User: The target is aspartate 1-decarboxylase: MQLSLLKAKIHRATVSHSELNYEGSIAIDGLLLEAAGLYEFEKVHIWNVTNGARFTTYAIRAEHGSGIISVNGGAARYVQVGDLVIVAAFAQMSEDEAAVFSPNLVYVDAANAMTHTNHSIPTQVA

The starting minibinder is: GPTPEEMVQRLFVLAELMDEQRAKGKDLRDHARALRKLLAQAQELLARLDDRSPEARELQRQIRRIERLLRQFDREDRRRGGRRRDR

Predicted structure:
Amino acid sequence: MQLSLLKAKIHRATVSHSELNYEGSIAIDGLLLEAAGLYEFEKVHIWNVTNGARFTTYAIRAEHGSGIISVNGGAARYVQVGDLVIVAAFAQMSEDEAAVFSPNLVYVDAANAMTHTNHSIPTQVA
Amino acid sequence: GPTPEEMVQRLFVLAELMDEQRAKGKDLRDHARALRKLLAQAQELLARLDDRSPEARELQRQIRRIERLLRQFDREDRRRGGRRRDR
């Protein structure tokens, strides 16, 4: 059985730019891509926490340390600057691989500077 | 602004990332720039703390680690730039 598991998440990053007339993509601060283990041109899912929109695109590298999260092309219609988004990527793997797999979880402040990382999500409590 | 504990965590995370990329042989100029900016903020925070507190001691340890990391980067970057500059 092949499973699709969360490989990486950049959690509640702030959209810094929205560029309708640039090539469709999401440009992401290179430090965040590295911490998440994401490659340029990798498919990513964008979940807009602010307005509920969900779309897919591919990642490109922005300058390291810039705090850039730029949604480009037609996807720019799904965001405004200042919106909170989750950038998520999934990997396909066997059940045996899944049993030992953990994701890269990247957390940021309002300027999109990394605050910490994790490899698990705490059990939800009531 | 970040608490002392939050600053320690931010320094640790960025330093770990820089070490990982150094082991891969990557260009670290942008990482070093980001780390110097964070280091300056950490030093400002340290100056406001009671220097005998556990928070200040831990933050001081991380600052010293970062300073060592940046000195190593400067030596390595100078060798690369020095070869081109020596022409």

All structures and binding effects here are computed, not measured.

What happens with R10G and R33H in the binder?

Model: Arg10, on helix 1, forms a salt bridge with target Asp109 and rests against Thr115. Arg33, on helix 2, pairs with target Glu63. The mutant is predicted to bind much more weakly and has no reliable pose. Losing both charge pairs may be responsible, and glycine may also loosen the helix.

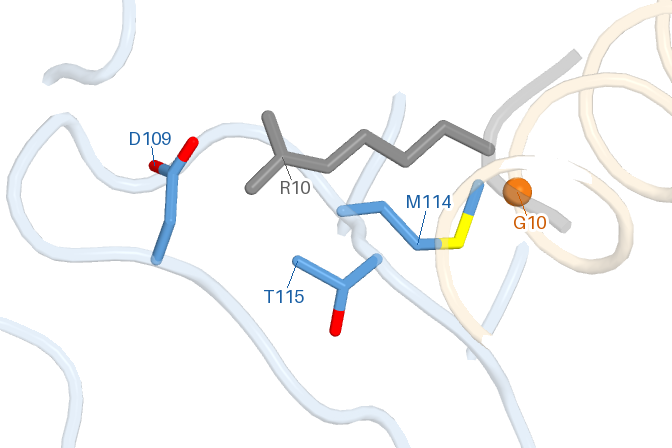
R10G near target Asp109, Met114 and Thr115, with the old side chain gray, the new residue orange and target residues blue. Dashes in these pictures mark polar contacts in a single prediction; the text follows the consensus of the predictions, so the two can differ.

User: What about E44A?

Model: Glu44, on helix 2, makes no lasting contact with the target. Predicted affinity is about the same, and the change is not kept. Alanine makes no stable contact either, which probably explains the tolerance.

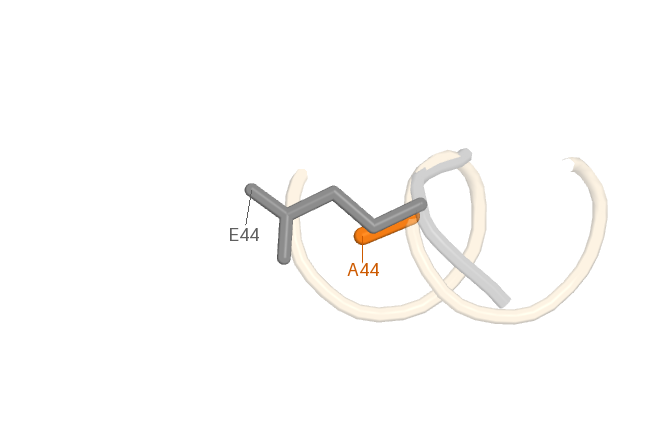
E44A, with no target residue close enough to draw.

User: How do Q9S, L17R and H31I fare together?

Model: On helix 1, Gln9 touches target His116, and Leu17 lies against target Leu31, Glu34 and Ala35. His31, on helix 2, touches target Leu31 and His64 and hydrogen-bonds to Glu34. This mutant ranks far lower and cannot be placed with confidence. A charged arginine may suit the partly nonpolar target helix poorly, though no change is isolated.

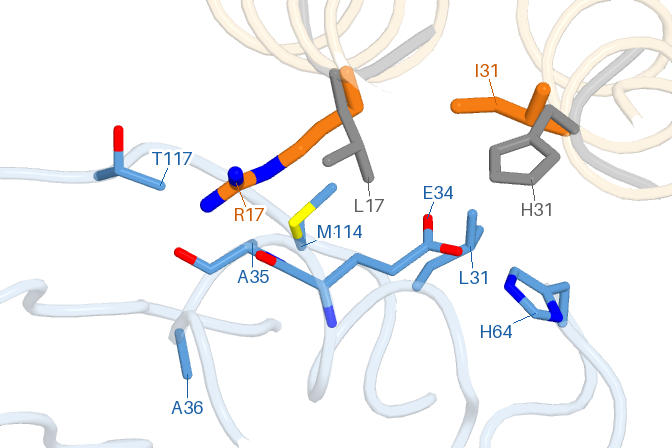
L17R and H31I near target Leu31, Glu34, Ala35 and His64.

User: And Q21H with A34V?

Model: Gln21, on helix 1, leans on target Glu34, while Ala34, on helix 2, grazes target Leu31 and Gly65. Predicted affinity is lower, and the pose is uncertain. Branched valine may crowd that spot, or histidine may substitute poorly for flexible glutamine.

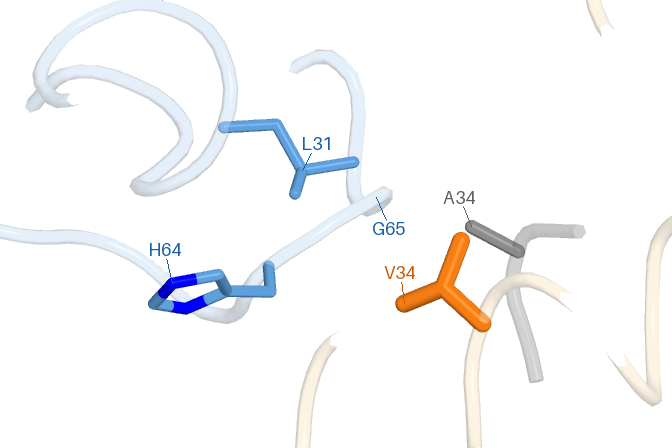
A34V near target Leu31, His64 and Gly65.

User: What do L14W and H31Y do?

Model: Binder Leu14, on helix 1, and His31 both touch target Leu31, and the histidine also reaches Glu34 and His64. The mutant is predicted to bind far more weakly. No dependable pose emerges, perhaps because two larger rings cannot fit around the same target leucine.

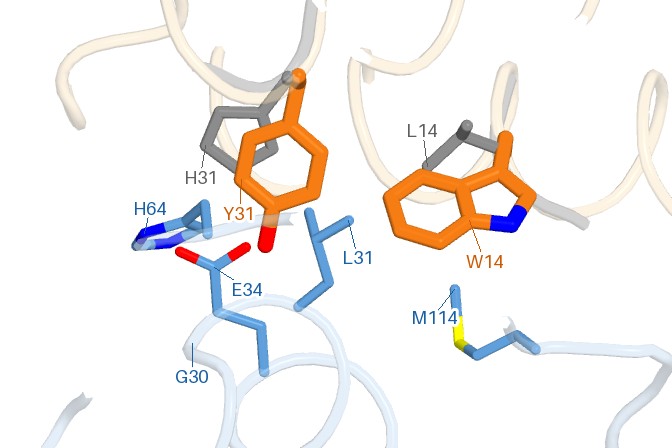
L14W and H31Y near target Leu31, Glu34, His64 and Met114.

User: How about R10F with Q21K?

Model: Arg10 contacts target Asp109 and Thr115, and Gln21 contacts target Glu34. The pair ranks far lower, with no clear binding mode. Lysine could in principle pair with the glutamate, but phenylalanine cannot keep the salt bridge to the aspartate, which may matter more.

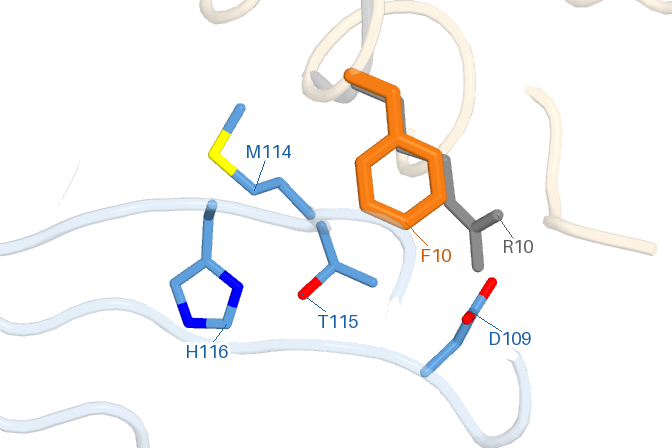
R10F near target Asp109, Met114, Thr115 and His116.

User: What if V13L, D30L and R33Q are combined?

Model: Val13, on helix 1, sits on the target strand at Met114 and His116. On helix 2, Asp30 and Arg33 meet target loop residues His64 and Glu63, respectively. Predicted affinity is much lower, and the new contacts are unresolved. Removing two charges that face a polar loop is one possible cause.

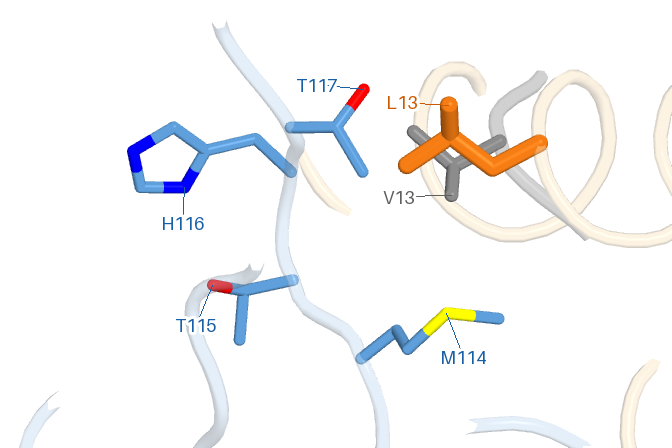
V13L beside target Met114, Thr115, His116 and Thr117.

User: And R10L, V13W and D30Y?

Model: Arg10 meets target Asp109 and Thr115, Val13 meets target Met114 and His116, and Asp30 meets target His64. This combination ranks far lower and finds no convincing pose. The lost salt bridge and the bulk of two aromatic rings could each contribute.

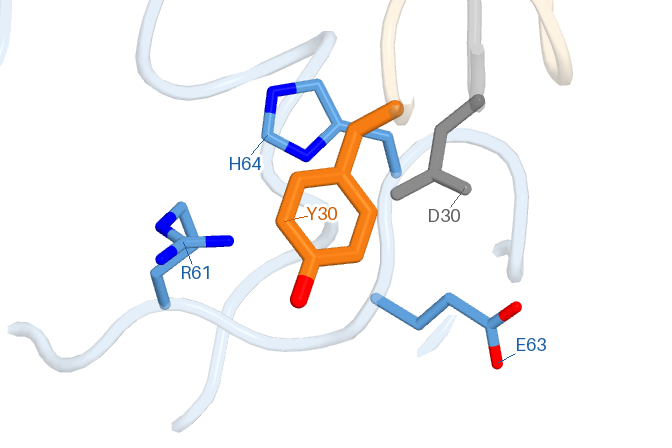
D30Y near target Arg61, Glu63 and His64.

User: What comes of L17A, R33Y and A34L?

Model: Leu17 covers target Leu31, Glu34 and Ala35, Arg33 pairs with target Glu63, and Ala34 brushes target Leu31 and Gly65. The mutant is predicted to bind much more weakly. Its placement is uncertain, but the changes may leave a gap under helix 1 while crowding helix 2.

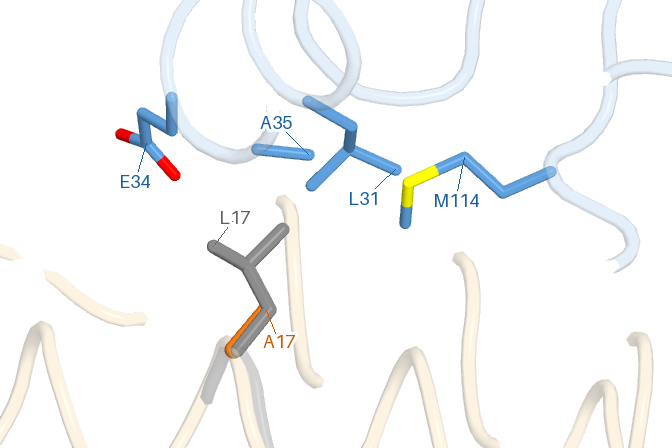
L17A near target Leu31, Glu34, Ala35 and Met114.

User: What about H31M, A56G and R80N?

Model: His31 touches target Leu31 and His64 and hydrogen-bonds to Glu34. Ala56 and Arg80, on helix 3, have no persistent target contacts. This mutant is predicted to bind more tightly and becomes the parent sequence.

Met31 touches only target Leu31, and the helix 3 positions stay uninvolved. Binder Gln9 moves from target His116 to Thr115, hydrogen-bonding to its backbone, and Arg10 gains target Ala113. Val13 loses target His116, and Leu17 loses target Glu34. Flexible, nonpolar methionine plausibly suits the target leucine, but its effect cannot be separated from the other two changes.

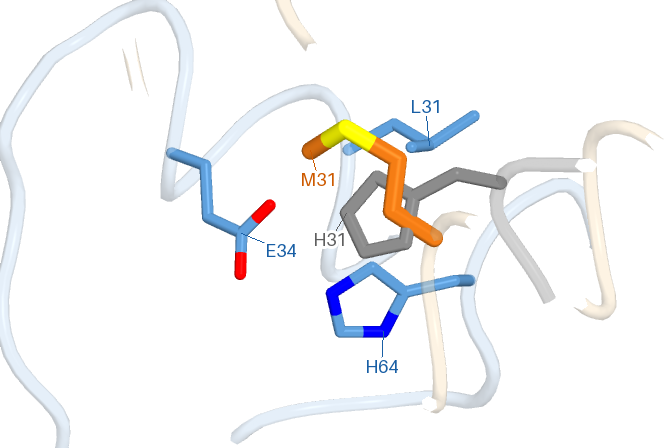
H31M near target Leu31, Glu34 and His64.

User: What does V13L do alone?

Model: Val13 now rests on target Met114 and Thr115. The mutant ranks lower than the parent sequence. Leucine adds target His116, but binder Gln9 loses its packing against target Thr115, and Leu17 loses target Met114. In this background, the longer side chain may displace its neighbors.

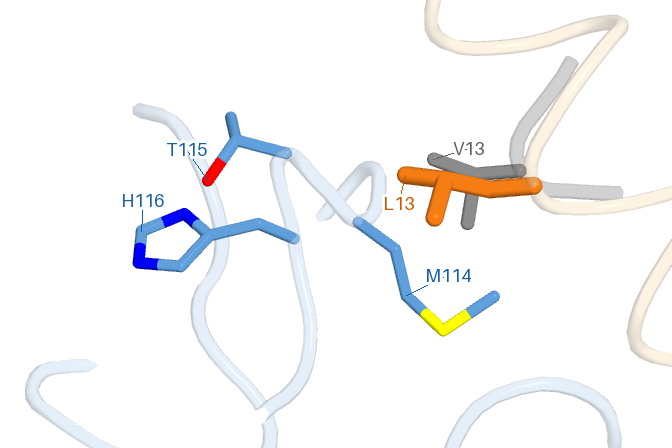
V13L beside target Met114, Thr115 and His116.

User: And L38I?

Model: Leu38, on helix 2, has no consistent contact with the target. Predicted affinity is higher, so the change joins the parent sequence. Isoleucine has no such contact either, and the contacts do not explain the gain.

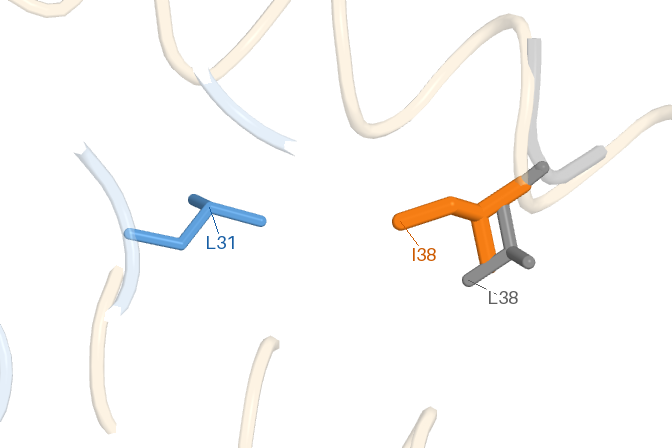
L38I with target Leu31.

User: How do Q9I and V13I fare?

Model: Gln9 lies against target Thr115 and hydrogen-bonds to its backbone, while Val13 touches target Met114. The mutant ranks about level, so the parent sequence stays. Ile9 only skims target Thr115, whereas Ile13 spans target Met114, Thr115 and His116. Broader packing may offset the lost hydrogen bond.

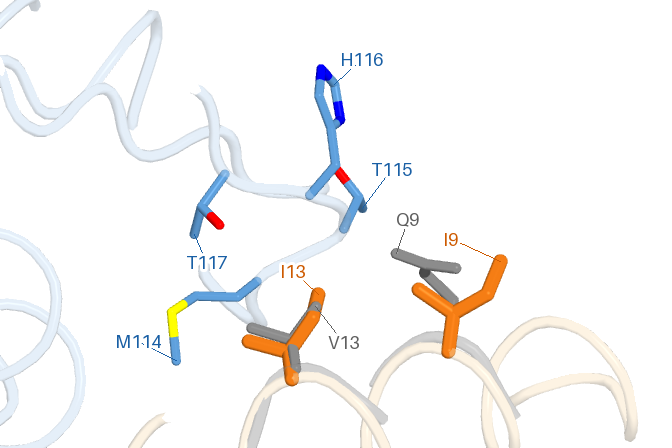
Q9I and V13I beside target Met114, Thr115, His116 and Thr117.

User: What about V13L with D19E?

Model: Val13 touches target Met114, and Asp19, also on helix 1, has no regular target partner. The mutant ranks higher, and both changes enter the parent sequence. Leu13 covers target Met114, Thr115 and His116, Glu19 stays off the interface, and Gln9 loses its packing against target Thr115 but keeps the hydrogen bond.

Wider coverage of the strand may help, yet V13L alone ranks lower in the earlier background. Its value may depend on binder Ile38 or Glu19, or the gain may come from D19E itself.

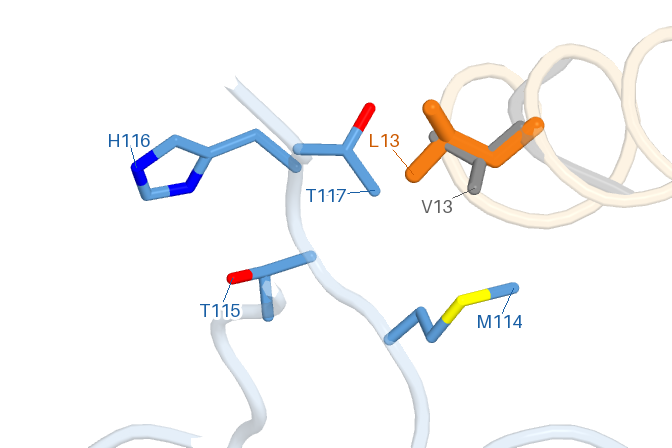
V13L against target Met114, Thr115, His116 and Thr117.

User: What does Q21R do?

Model: Gln21 rests against target Glu34. Predicted affinity is essentially unchanged, and the parent sequence keeps glutamine. Arginine holds the contact and adds a salt bridge to that glutamate, perhaps offset by the cost of shedding water and ordering a long side chain.

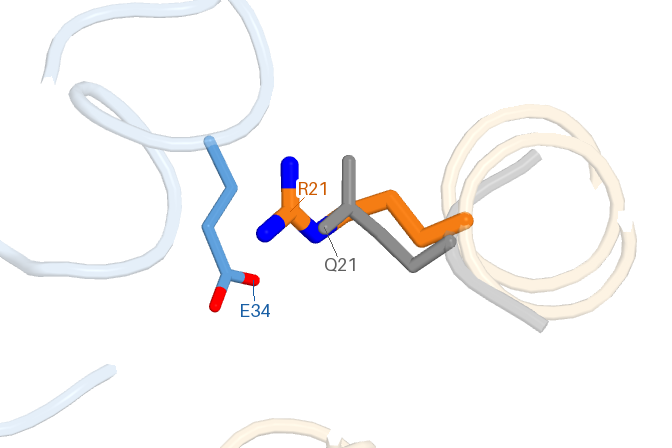
Q21R beside target Glu34.

User: And R10A?

Model: In the current parent sequence, Arg10 lies against target Ala113. With alanine, predicted affinity is far lower and no trustworthy pose remains. This single change shows that the arginine matters even without its initial salt bridge to target Asp109. Its reach or its charge may be needed, though the contacts alone do not explain so large a drop.

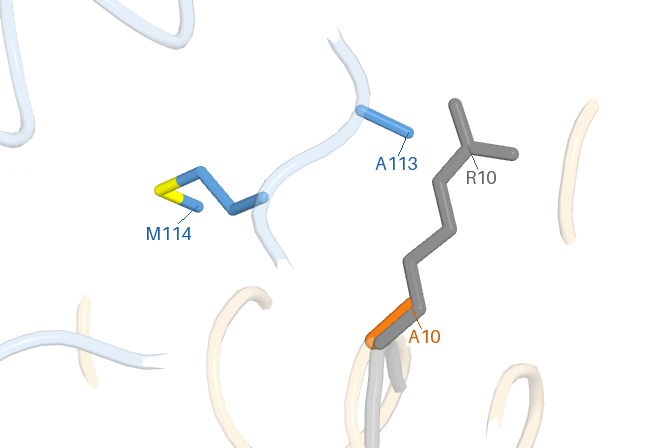
R10A near target Ala113 and Met114.

User: How about L17M with A34S?

Model: Leu17 sits on target Glu34 and Ala35, and binder Ala34 now touches target His64. The mutant is predicted to bind much more weakly, with no settled pose. These sites may require leucine's branched shape or alanine's small nonpolar surface, and either change could be responsible.

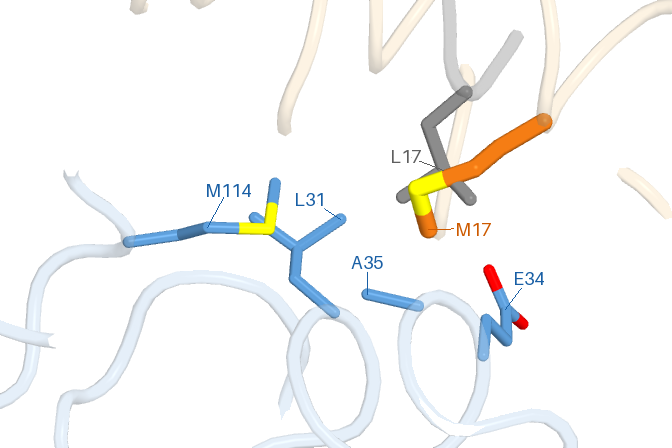
L17M near target Leu31, Glu34, Ala35 and Met114.

User: What happens with M31L and A40G?

Model: Met31 presses against target Leu31, while Ala40, on helix 2, has no sustained target contact. This mutant ranks lower. The new leucine makes only glancing contact with target Leu31, Glu34 and His64. It may lack methionine's reach, and glycine may also destabilize the helix.

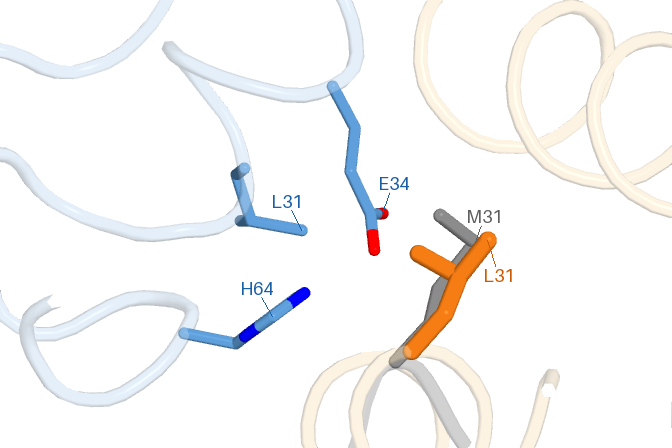
M31L near target Leu31, Glu34 and His64.

User: And M31Y with A34Q?

Model: Binder Met31 and Ala34 contact target Leu31 and His64, respectively. Predicted affinity is much lower, and the mutant cannot be positioned reliably. Two larger side chains may push helix 2 away from the target.

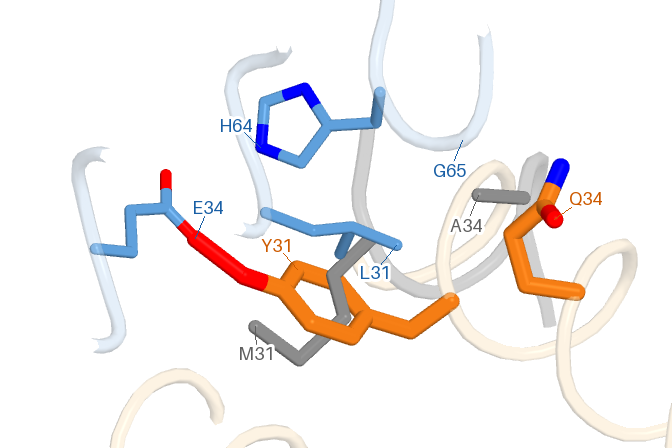
M31Y and A34Q near target Leu31, Glu34, His64 and Gly65.

User: Which design is best overall?

Model: The best carries V13L, D19E, H31M, L38I, A56G and R80N. It ranks far higher than the start, and its interface is predicted with confidence.

Its sequence is: GPTPEEMVQRLFLLAELMEEQRAKGKDLRDMARALRKILAQAQELLARLDDRSPEGRELQRQIRRIERLLRQFDREDRRNGGRRRDR

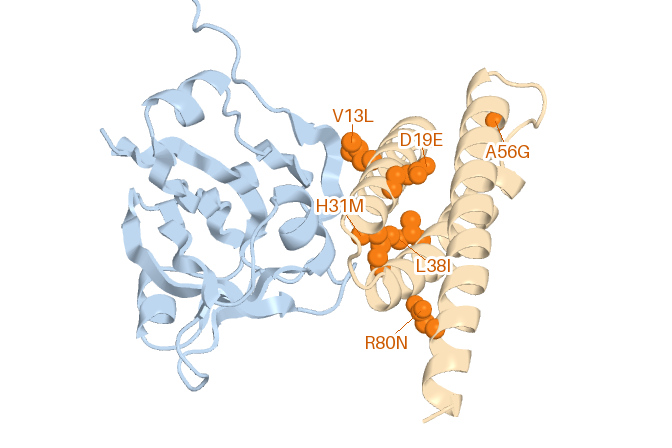
The whole final complex, with the target pale blue, the binder pale orange and side chains that differ from the start as orange spheres.

User: What does this target want from a binder?

Model: The predictions favor a nonpolar center presented by two helices. Binder Leu14 and Met31 meet target Leu31, and Leu17 lies on target Glu34 and Ala35. Leu13 covers the target strand from Met114 to His116, although leucine there is favored only in combination with other changes.

Around that center, they favor a long arginine at binder position 10, against target Ala113, the clearest requirement from a single change. Gln9 hydrogen-bonds to the backbone of target Thr115, but appears replaceable when V13I comes with it. Glutamine or arginine at binder position 21 serves target Glu34. At the target loop, binder Asp30 and a small Ala34 meet His64, while binder Lys37 forms a salt bridge with Glu63.

The predictions disfavor removing Arg10, replacing Leu17, enlarging Ala34, or putting large aromatic rings at binder positions 13, 14, 30, 31 or 33. Apart from Arg10, those warnings rest on combined changes, so they are less certain for any one position.